The target, an acyl dehydratase from Micrococcus terreus: MLTGSFRDLQVGQVQGSRSKVLSQDVIEAFAEISEDRHPLHLDEQYAADHRFGRRIAHGALLISTFLGLVELDPRHFVAFYGIDRLRFIGPTFSGDTIHAETEVVSIEPRPRDGGEPESAVVTYTATVFTQRDEPVMVGQFKILAH

The starting binder, a 90-residue helical miniprotein: SQKRLKIKFLKLFVEFVDDHWDSFIDYYEKYLKGVEDPDELAEKFFKLMESEGEEAKKKAKEMKKLWKKMDKKTKKEVFKSIKDLGDNYQ

The predicted pose of the binder on its target:
């Protein structure tokens, strides 16, 4: 996502992410830190009776994991600025491997008197997939960068 | 590639439903939920988009072009994504 200055990015630029297995251990750890202990994520029998049929990852776990799988160079990343138009469009089952593809949608330099811009708001579209190439999350992620 | 077509289509799909959520959900329940054929679902979805203003019509035109380039497998994957979104609202 951001491997250097925002000045090195181009609108339409596509990047892939690292992959991660969302094991049941990972899901249970997220339930612990978030306190989201809904049985859909944790209870095998409850999930078997649900329309998905198996335990699934939290939507919030997908967001958090996505942000960890993309590169955000600490010398250039300032902050997450926002998330727009985010939808979960398929289940991520316990044990699925996820990865993301991002595309730069816009680069909006922040003007400054007497000098060149020092920062910009960069907007990316992100799509998260499983190992079956099934999309599970689509959204727009905005960052503030140097 | 088929993956890139799917990404582009789903981006426009999510943009539309985010801007027109109430219309999408009402239309999904009445007209899309029972549809089992991907091409039939897409055609009906594009008709909804065309009723939602000029920006949505423009998106529908682009999405129709992407849909025509998709193979049968990719169409089924997109169909499943649309159905999952609509069904999960229930």
């Amino acid at each position: 996502m951001l491997t250097g200055s925002f000045r090195d990015l181009q609108v339409g630029q596509v990047q892939g992410s690292r992959s991660k297995v969302l094991s049941q251990d990972v899901i249970e750890a997220f339930a612990e830190i978030s306190e989201d202990r809904h049985p859909l994520h944790l209870d095998e029998q409850y999930a078997a009776d649900h329309r998905f049929g198996r335990r699934i990852a939290h939507g919030a776990l997908l967001i958090s994991t996505f942000l960890g799988l993309v590169e955000l160079d600490p010398r250039h990343f300032v902050a997450f600025y926002g998330i727009d138009r985010l939808r979960f469009i398929g289940p991520t089952f316990s044990g699925d491997t996820i990865h993301a593809e991002t595309e730069v949608v816009s680069i909006e330099p922040r003007p400054r008197d007497g000098g060149e811009p020092e920062s910009a708001v960069v907007t990316y579209t992100a799509t998260v997939f499983t190992q079956r190439d099934e999309p599970v999350m689509v959204g727009q992620f905005k960052i503030l960068a140097h | 590639s088929q993956k890139r077509l799917k990404i582009k289509f789903l981006k426009l799909f999510v943009e539309f439903v985010d801007d027109h959520w109430d219309s999408f959900i009402d239309y999904y329940e009445k007209y899309l939920k029972g549809v089992e054929d991907p091409d039939e679902l897409a055609e009906k979805f594009f008709k909804l988009m065309e009723s939602e203003g000029e920006e949505a019509k423009k998106k529908a035109k682009e999405m129709k072009k992407l849909w025509k380039k998709m193979d049968k497998k990719t169409k089924k994957e997109v169909f499943k994504s649309i159905k999952d979104l609509g069904d999960n609202y229930q």

The site was a stretch of target strands and loops, with hydrophobic residues (Phe52, Ile89, Phe129, Pro135) alongside charged ones (Arg85, Arg87, Glu101). The binder met it with helices 1 and 5. All structures and binding outcomes here were computed, and none was measured. Each design was made from, and compared with, the best so far, called the template.

### Design 1: p.Asp84Phe

Asp84, in binder helix 5, touched only target Gly90. Binding-wise, the p.Asp84Phe variant was predicted to be improved, and it became the template. The ring lay against target Phe52, Phe88, Ile89, Gly90 and Pro91, probably burying a nonpolar patch that suited a carboxylate poorly.

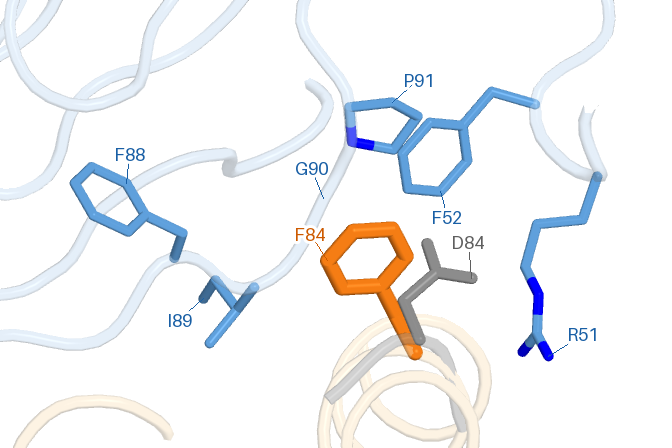
Binder p.Asp84Phe, with the old side chain gray, the new one orange, and target residues including Phe52, Phe88 and Pro91 blue. Each close-up shows one of several predicted models, with close polar atoms joined by dashes; the text follows the consensus of the predictions, so the two can differ.

### Design 2: p.Phe84Ile

The binder was changed by p.Phe84Ile, replacing the ring on that patch. What followed was a predicted impairment. Isoleucine reached only target Ile89 and Gly90, suggesting that the patch needed reach and breadth as well as hydrophobicity.

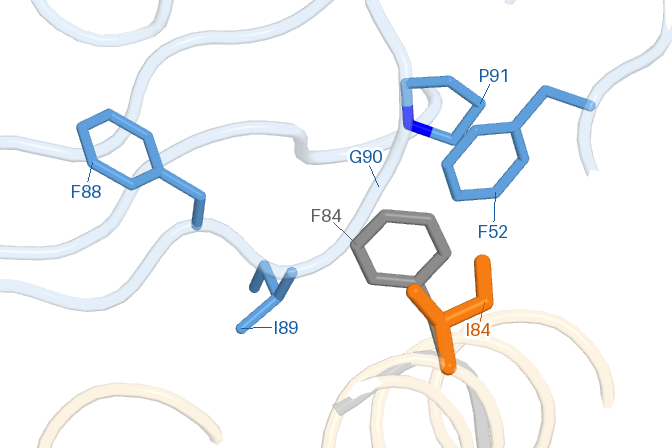
Binder p.Phe84Ile beside target Phe52, Ile89 and Gly90.

### Design 3: p.Glu36Lys

Glu36 sat in a binder loop with no lasting target contact. As a variant of the template, p.Glu36Lys was modelled as an about equally effective binder and was not kept. Lysine also stayed clear of the target, presumably why reversing the charge mattered little.

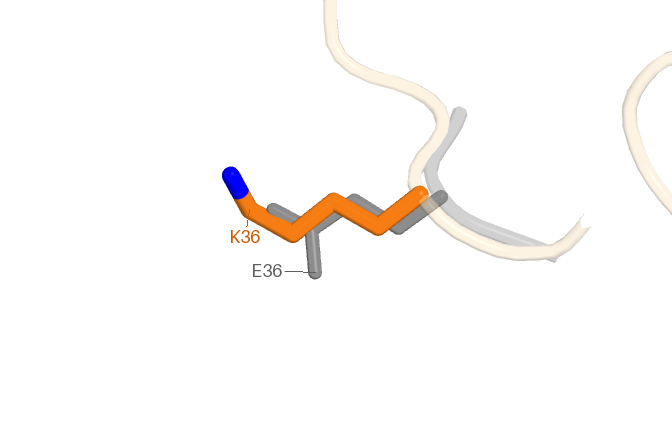
Binder p.Glu36Lys, with no target residue near enough to draw.

### Design 4: p.Asp18Gln + p.Phe84Met

Binder Asp18, in helix 1, touched target Arg85 and formed a salt bridge with Arg87, while binder Phe84 covered the nonpolar patch. Predicted binding was greatly impaired. The variant could not be placed reliably on the target. Losing the charge pair, the ring or both may have been responsible.

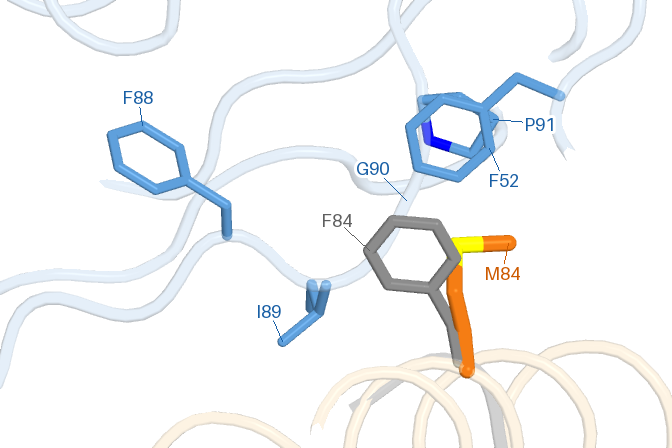
Binder p.Phe84Met, laid onto the template's pose, near target Phe52, Phe88 and Ile89.

### Design 5: p.Leu10Val

This mutation shortened a helix 1 residue that rested on target Ile89 and Pro135. No net effect on binding was predicted, and the template stayed. Valine kept target Ile89 and traded Pro135 for Val138, apparently a fair exchange of nonpolar contacts.

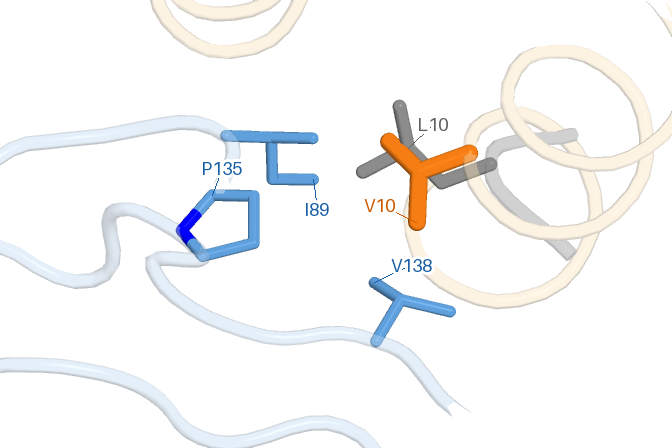
Binder p.Leu10Val beside target Ile89, Pro135 and Val138.

### Design 6: p.Leu10Phe + p.Lys11Ile

Binder Leu10 touched target Ile89 and Pro135, and its neighbour Lys11 touched target Thr125. The variant was a weaker binder in the prediction. Both new residues kept those partners, but elsewhere contacts slipped, including binder Phe84 against target Phe88. Extra bulk may have nudged the binder, though neither mutation was tested alone.

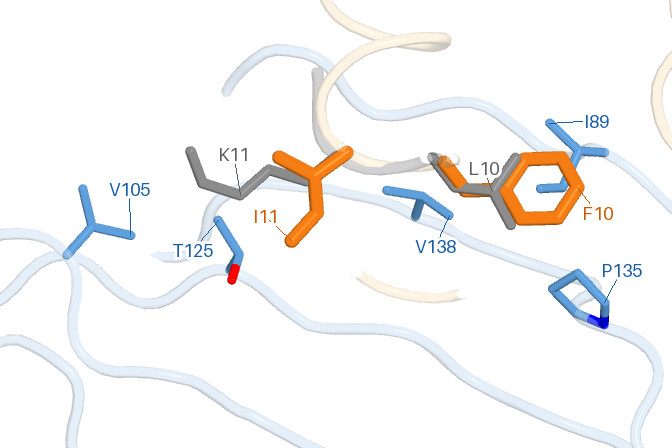
Binder p.Leu10Phe + p.Lys11Ile beside target Ile89, Thr125 and Pro135.

### Design 7: p.Glu15His + p.Asp19Ser + p.Asp87Glu

In helix 1, Glu15 touched target Arg85 and hydrogen-bonded to Gln140, while binder Asp19 paired with the same arginine. Asp87, in helix 5, bonded to the backbone of target Arg51. Binding-wise, the variant was computed to be severely impaired, and its position was too uncertain to read contacts. Removing the acids around target Arg85 was a plausible cause.

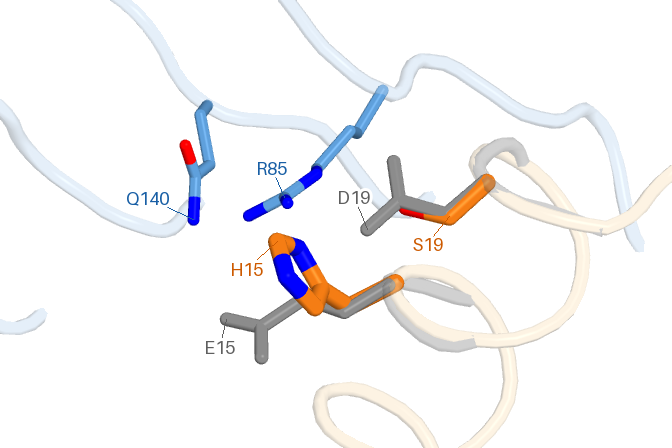
Binder p.Glu15His + p.Asp19Ser, laid onto the template's pose, near target Arg85 and Gln140.

### Design 8: p.Glu15Ile + p.Asp87Asn

The binder was changed again at Glu15, beside target Arg85 and Gln140, and at Asp87, beside target Arg51. Predicted binding fell. Binder Asn87 kept the backbone bond, and Ile15 still touched target Arg85 but could not hydrogen-bond to Gln140. That loss, or less negative charge near the arginines, could explain the result.

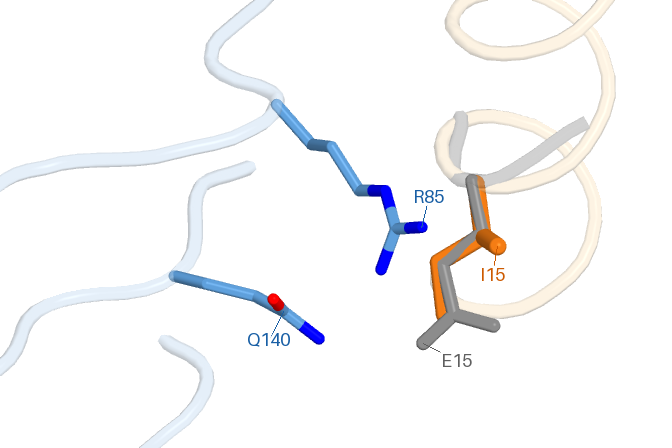
Binder p.Glu15Ile beside target Arg85 and Gln140.

### Design 9: p.Arg4His + p.Leu10Met + p.Phe84Ala

Binder Arg4 touched target Val14, binder Leu10 met target Ile89 and Pro135, and binder Phe84 covered its patch. The variant was predicted to be a far weaker binder, with no trustworthy bound arrangement. Cutting the ring back to a methyl group was the obvious suspect, although the other mutations may have contributed.

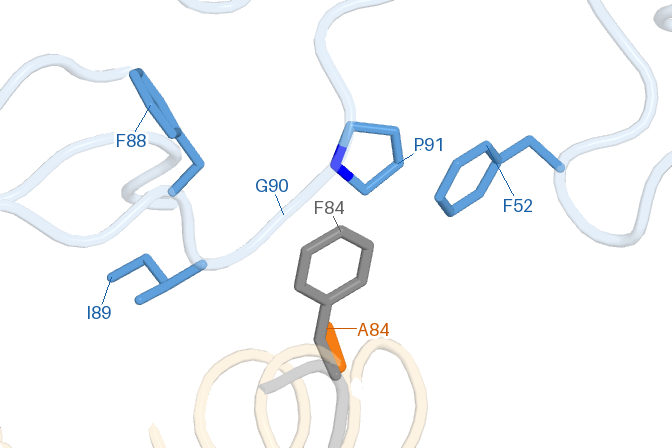
Binder p.Phe84Ala with target Phe52, Phe88 and Pro91.

### Design 10: p.Ile7His

Ile7, in helix 1, lay against target Glu101 and Phe129. Modelled binding of p.Ile7His was impaired. Histidine touched target Glu101, Thr125 and Ala126 and hydrogen-bonded to Thr127, but left Phe129. The new bond probably did not repay burying a polar ring and losing that hydrophobic contact.

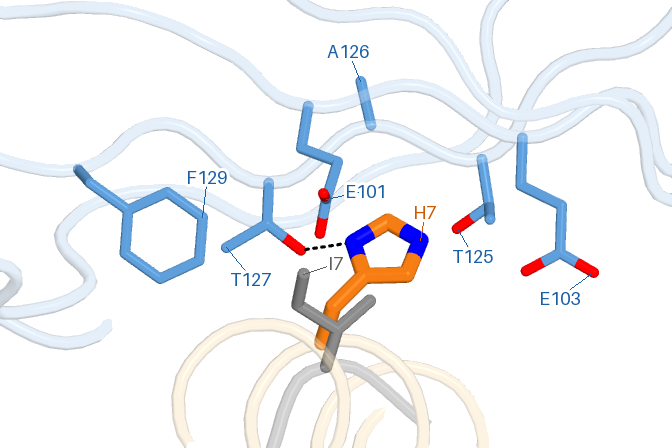
Binder p.Ile7His beside target Glu101, Thr127 and Phe129.

### Design 11: p.Lys6Leu + p.Lys8Arg + p.Leu41Val

Binder Lys6 hydrogen-bonded to the backbone of target Asp133, whereas Lys8 (helix 1) and Leu41 (helix 3) had no persistent target partner. What followed these mutations was a predicted enhancement, giving a new template. Binder Leu6 settled against target Pro135, and salt bridges appeared from binder Arg4 and Asp18 to target Glu103 and Arg85, respectively. Nonpolar contact with the proline may have helped, but its share was not isolated.

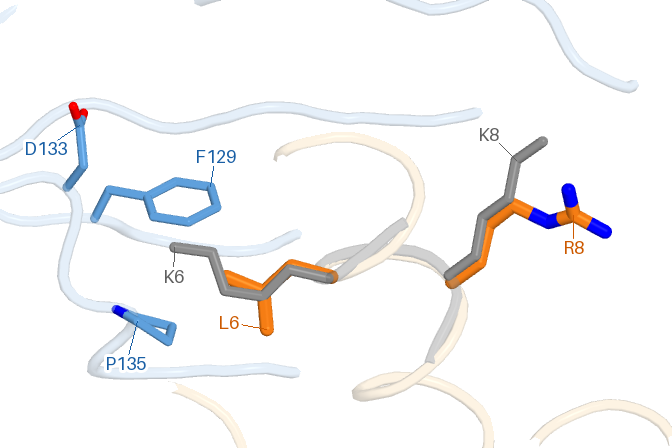
Binder p.Lys6Leu + p.Lys8Arg with target Phe129, Asp133 and Pro135.

### Design 12: p.Val41Leu + p.Glu77Lys

Binder Val41 lay off the interface, while Glu77, in helix 5, touched target Pro135 and the like-charged Glu134. This variant was a stronger predicted binder and became the template. The restored Leu41 remained off the interface, and binder Lys77 met target Asp133, hydrogen-bonding to its backbone. Relief of charge repulsion seemed likely, though an effect of the reversion could not be excluded.

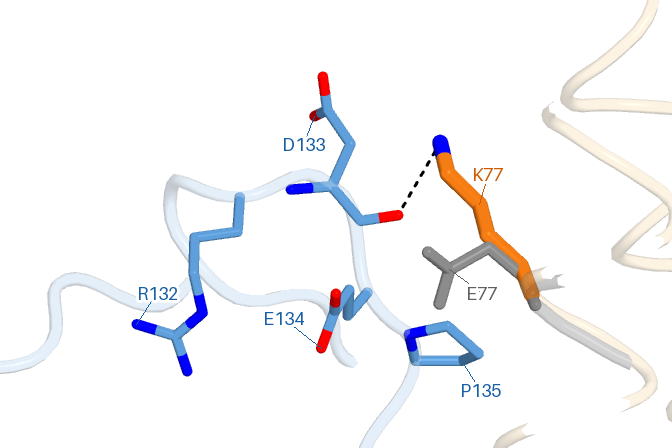
Binder p.Glu77Lys beside target Asp133, Glu134 and Pro135.

### Design 13: p.Leu6Gly

Binder Leu6 rested on target Pro135. Binding-wise, p.Leu6Gly was predicted to be impaired. Glycine held no stable contact with the target, so the likely cost was uncovering the proline, perhaps along with a less stable helix.

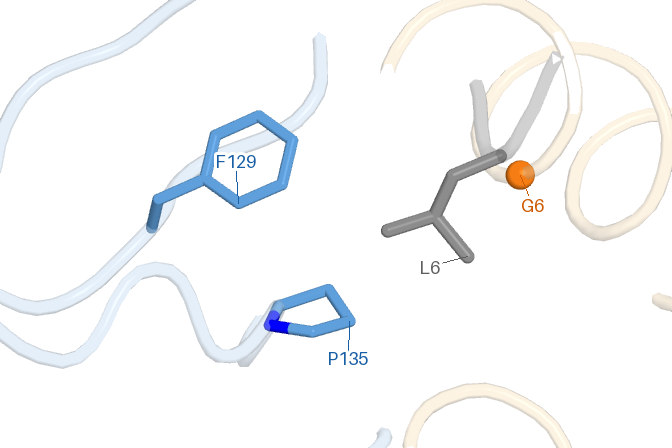
Binder p.Leu6Gly beside target Phe129 and Pro135.

### Design 14: p.Leu6Arg + p.Leu10Pro + p.Phe84Tyr

The binder was changed at both leucines touching target Pro135 and at the ring on the nonpolar patch. A large predicted impairment followed. Binder Arg6 reached target Phe129 and paired with Asp133, binder Pro10 only grazed target Ile89 and Val138, and binder Tyr84 kept the patch except target Phe88. Proline lacks the backbone NH that a helix relies on, making it the likeliest cause, though an unproven one.

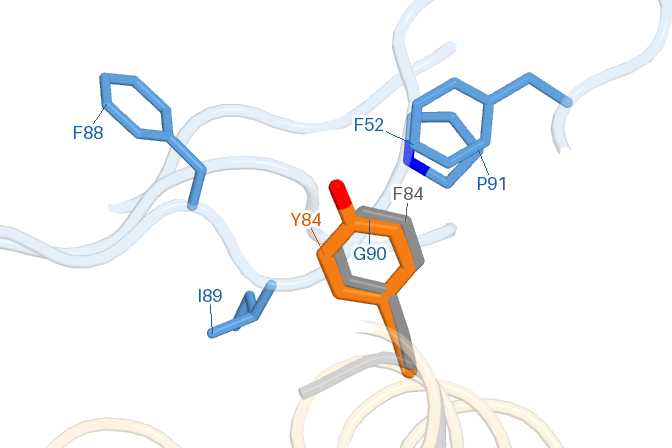
Binder p.Phe84Tyr beside target Phe52, Phe88 and Pro91.

### Design 15: p.Arg4Tyr + p.Ser81Leu + p.Asn88Tyr

Binder Arg4 and Ser81 touched target Val14 and Ile89, respectively, and binder Asn88 hydrogen-bonded to target Arg51 and touched Phe52. The variant was modelled as a much weaker binder. Both tyrosines kept those neighbours and made hydrogen bonds, while binder Leu81 only brushed target Ile89 and Pro135. Larger side chains may have unseated helix 5, but the contacts did not explain so large a drop.

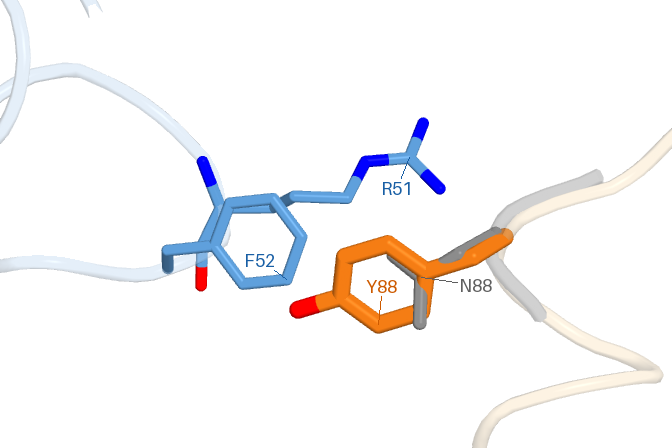
Binder p.Asn88Tyr beside target Arg51 and Phe52.

### Design 16: p.Leu41Ala + p.Glu43Lys

Neither Leu41 nor Glu43, in binder helix 3, consistently touched the target. Predicted binding was essentially unchanged, and the template stayed. The replacements also lay off the interface, which probably explained the tolerance.

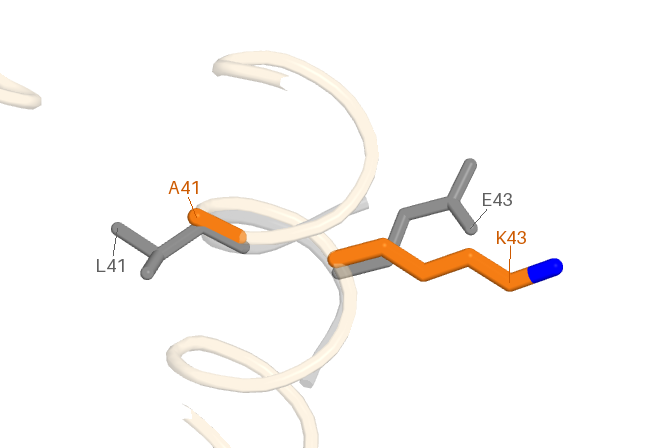
Binder p.Leu41Ala + p.Glu43Lys, with no target residue near enough to draw.

### What this target wants

The best design overall was design 12, carrying p.Lys6Leu + p.Lys8Arg + p.Glu77Lys + p.Asp84Phe relative to the start. It was predicted to bind far better than the starting binder, with a confidently modelled interface.

Its sequence: SQKRLLIRFLKLFVEFVDDHWDSFIDYYEKYLKGVEDPDELAEKFFKLMESEGEEAKKKAKEMKKLWKKMDKKTKKKVFKSIKFLGDNYQ

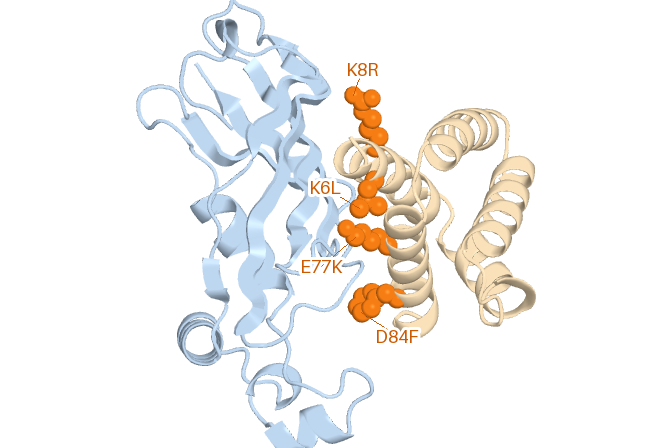
The final complex, with the target pale blue, the binder pale orange, and side chains that differ from the start as orange spheres.

The predictions most clearly favored phenylalanine at binder position 84, spread over target Phe52 and the Phe88 to Pro91 loop. On helix 1, they favored aliphatic side chains: leucine at 6, isoleucine at 7, and leucine or valine at 10, together covering target Pro135, Phe129 and Ile89.

On the less direct evidence of combined mutations, they favored acids at binder positions 15, 18 and 19 facing target Arg85 and Arg87, and lysine at binder position 77 beside target Asp133 and Glu134.

In the binder, the predictions argued against a smaller residue at 84, histidine at 7 and glycine at 6, and more tentatively against proline at 10 or extra bulk at 81 and 88. Changes at binder positions 36, 41 and 43, away from the interface, appeared to offer little.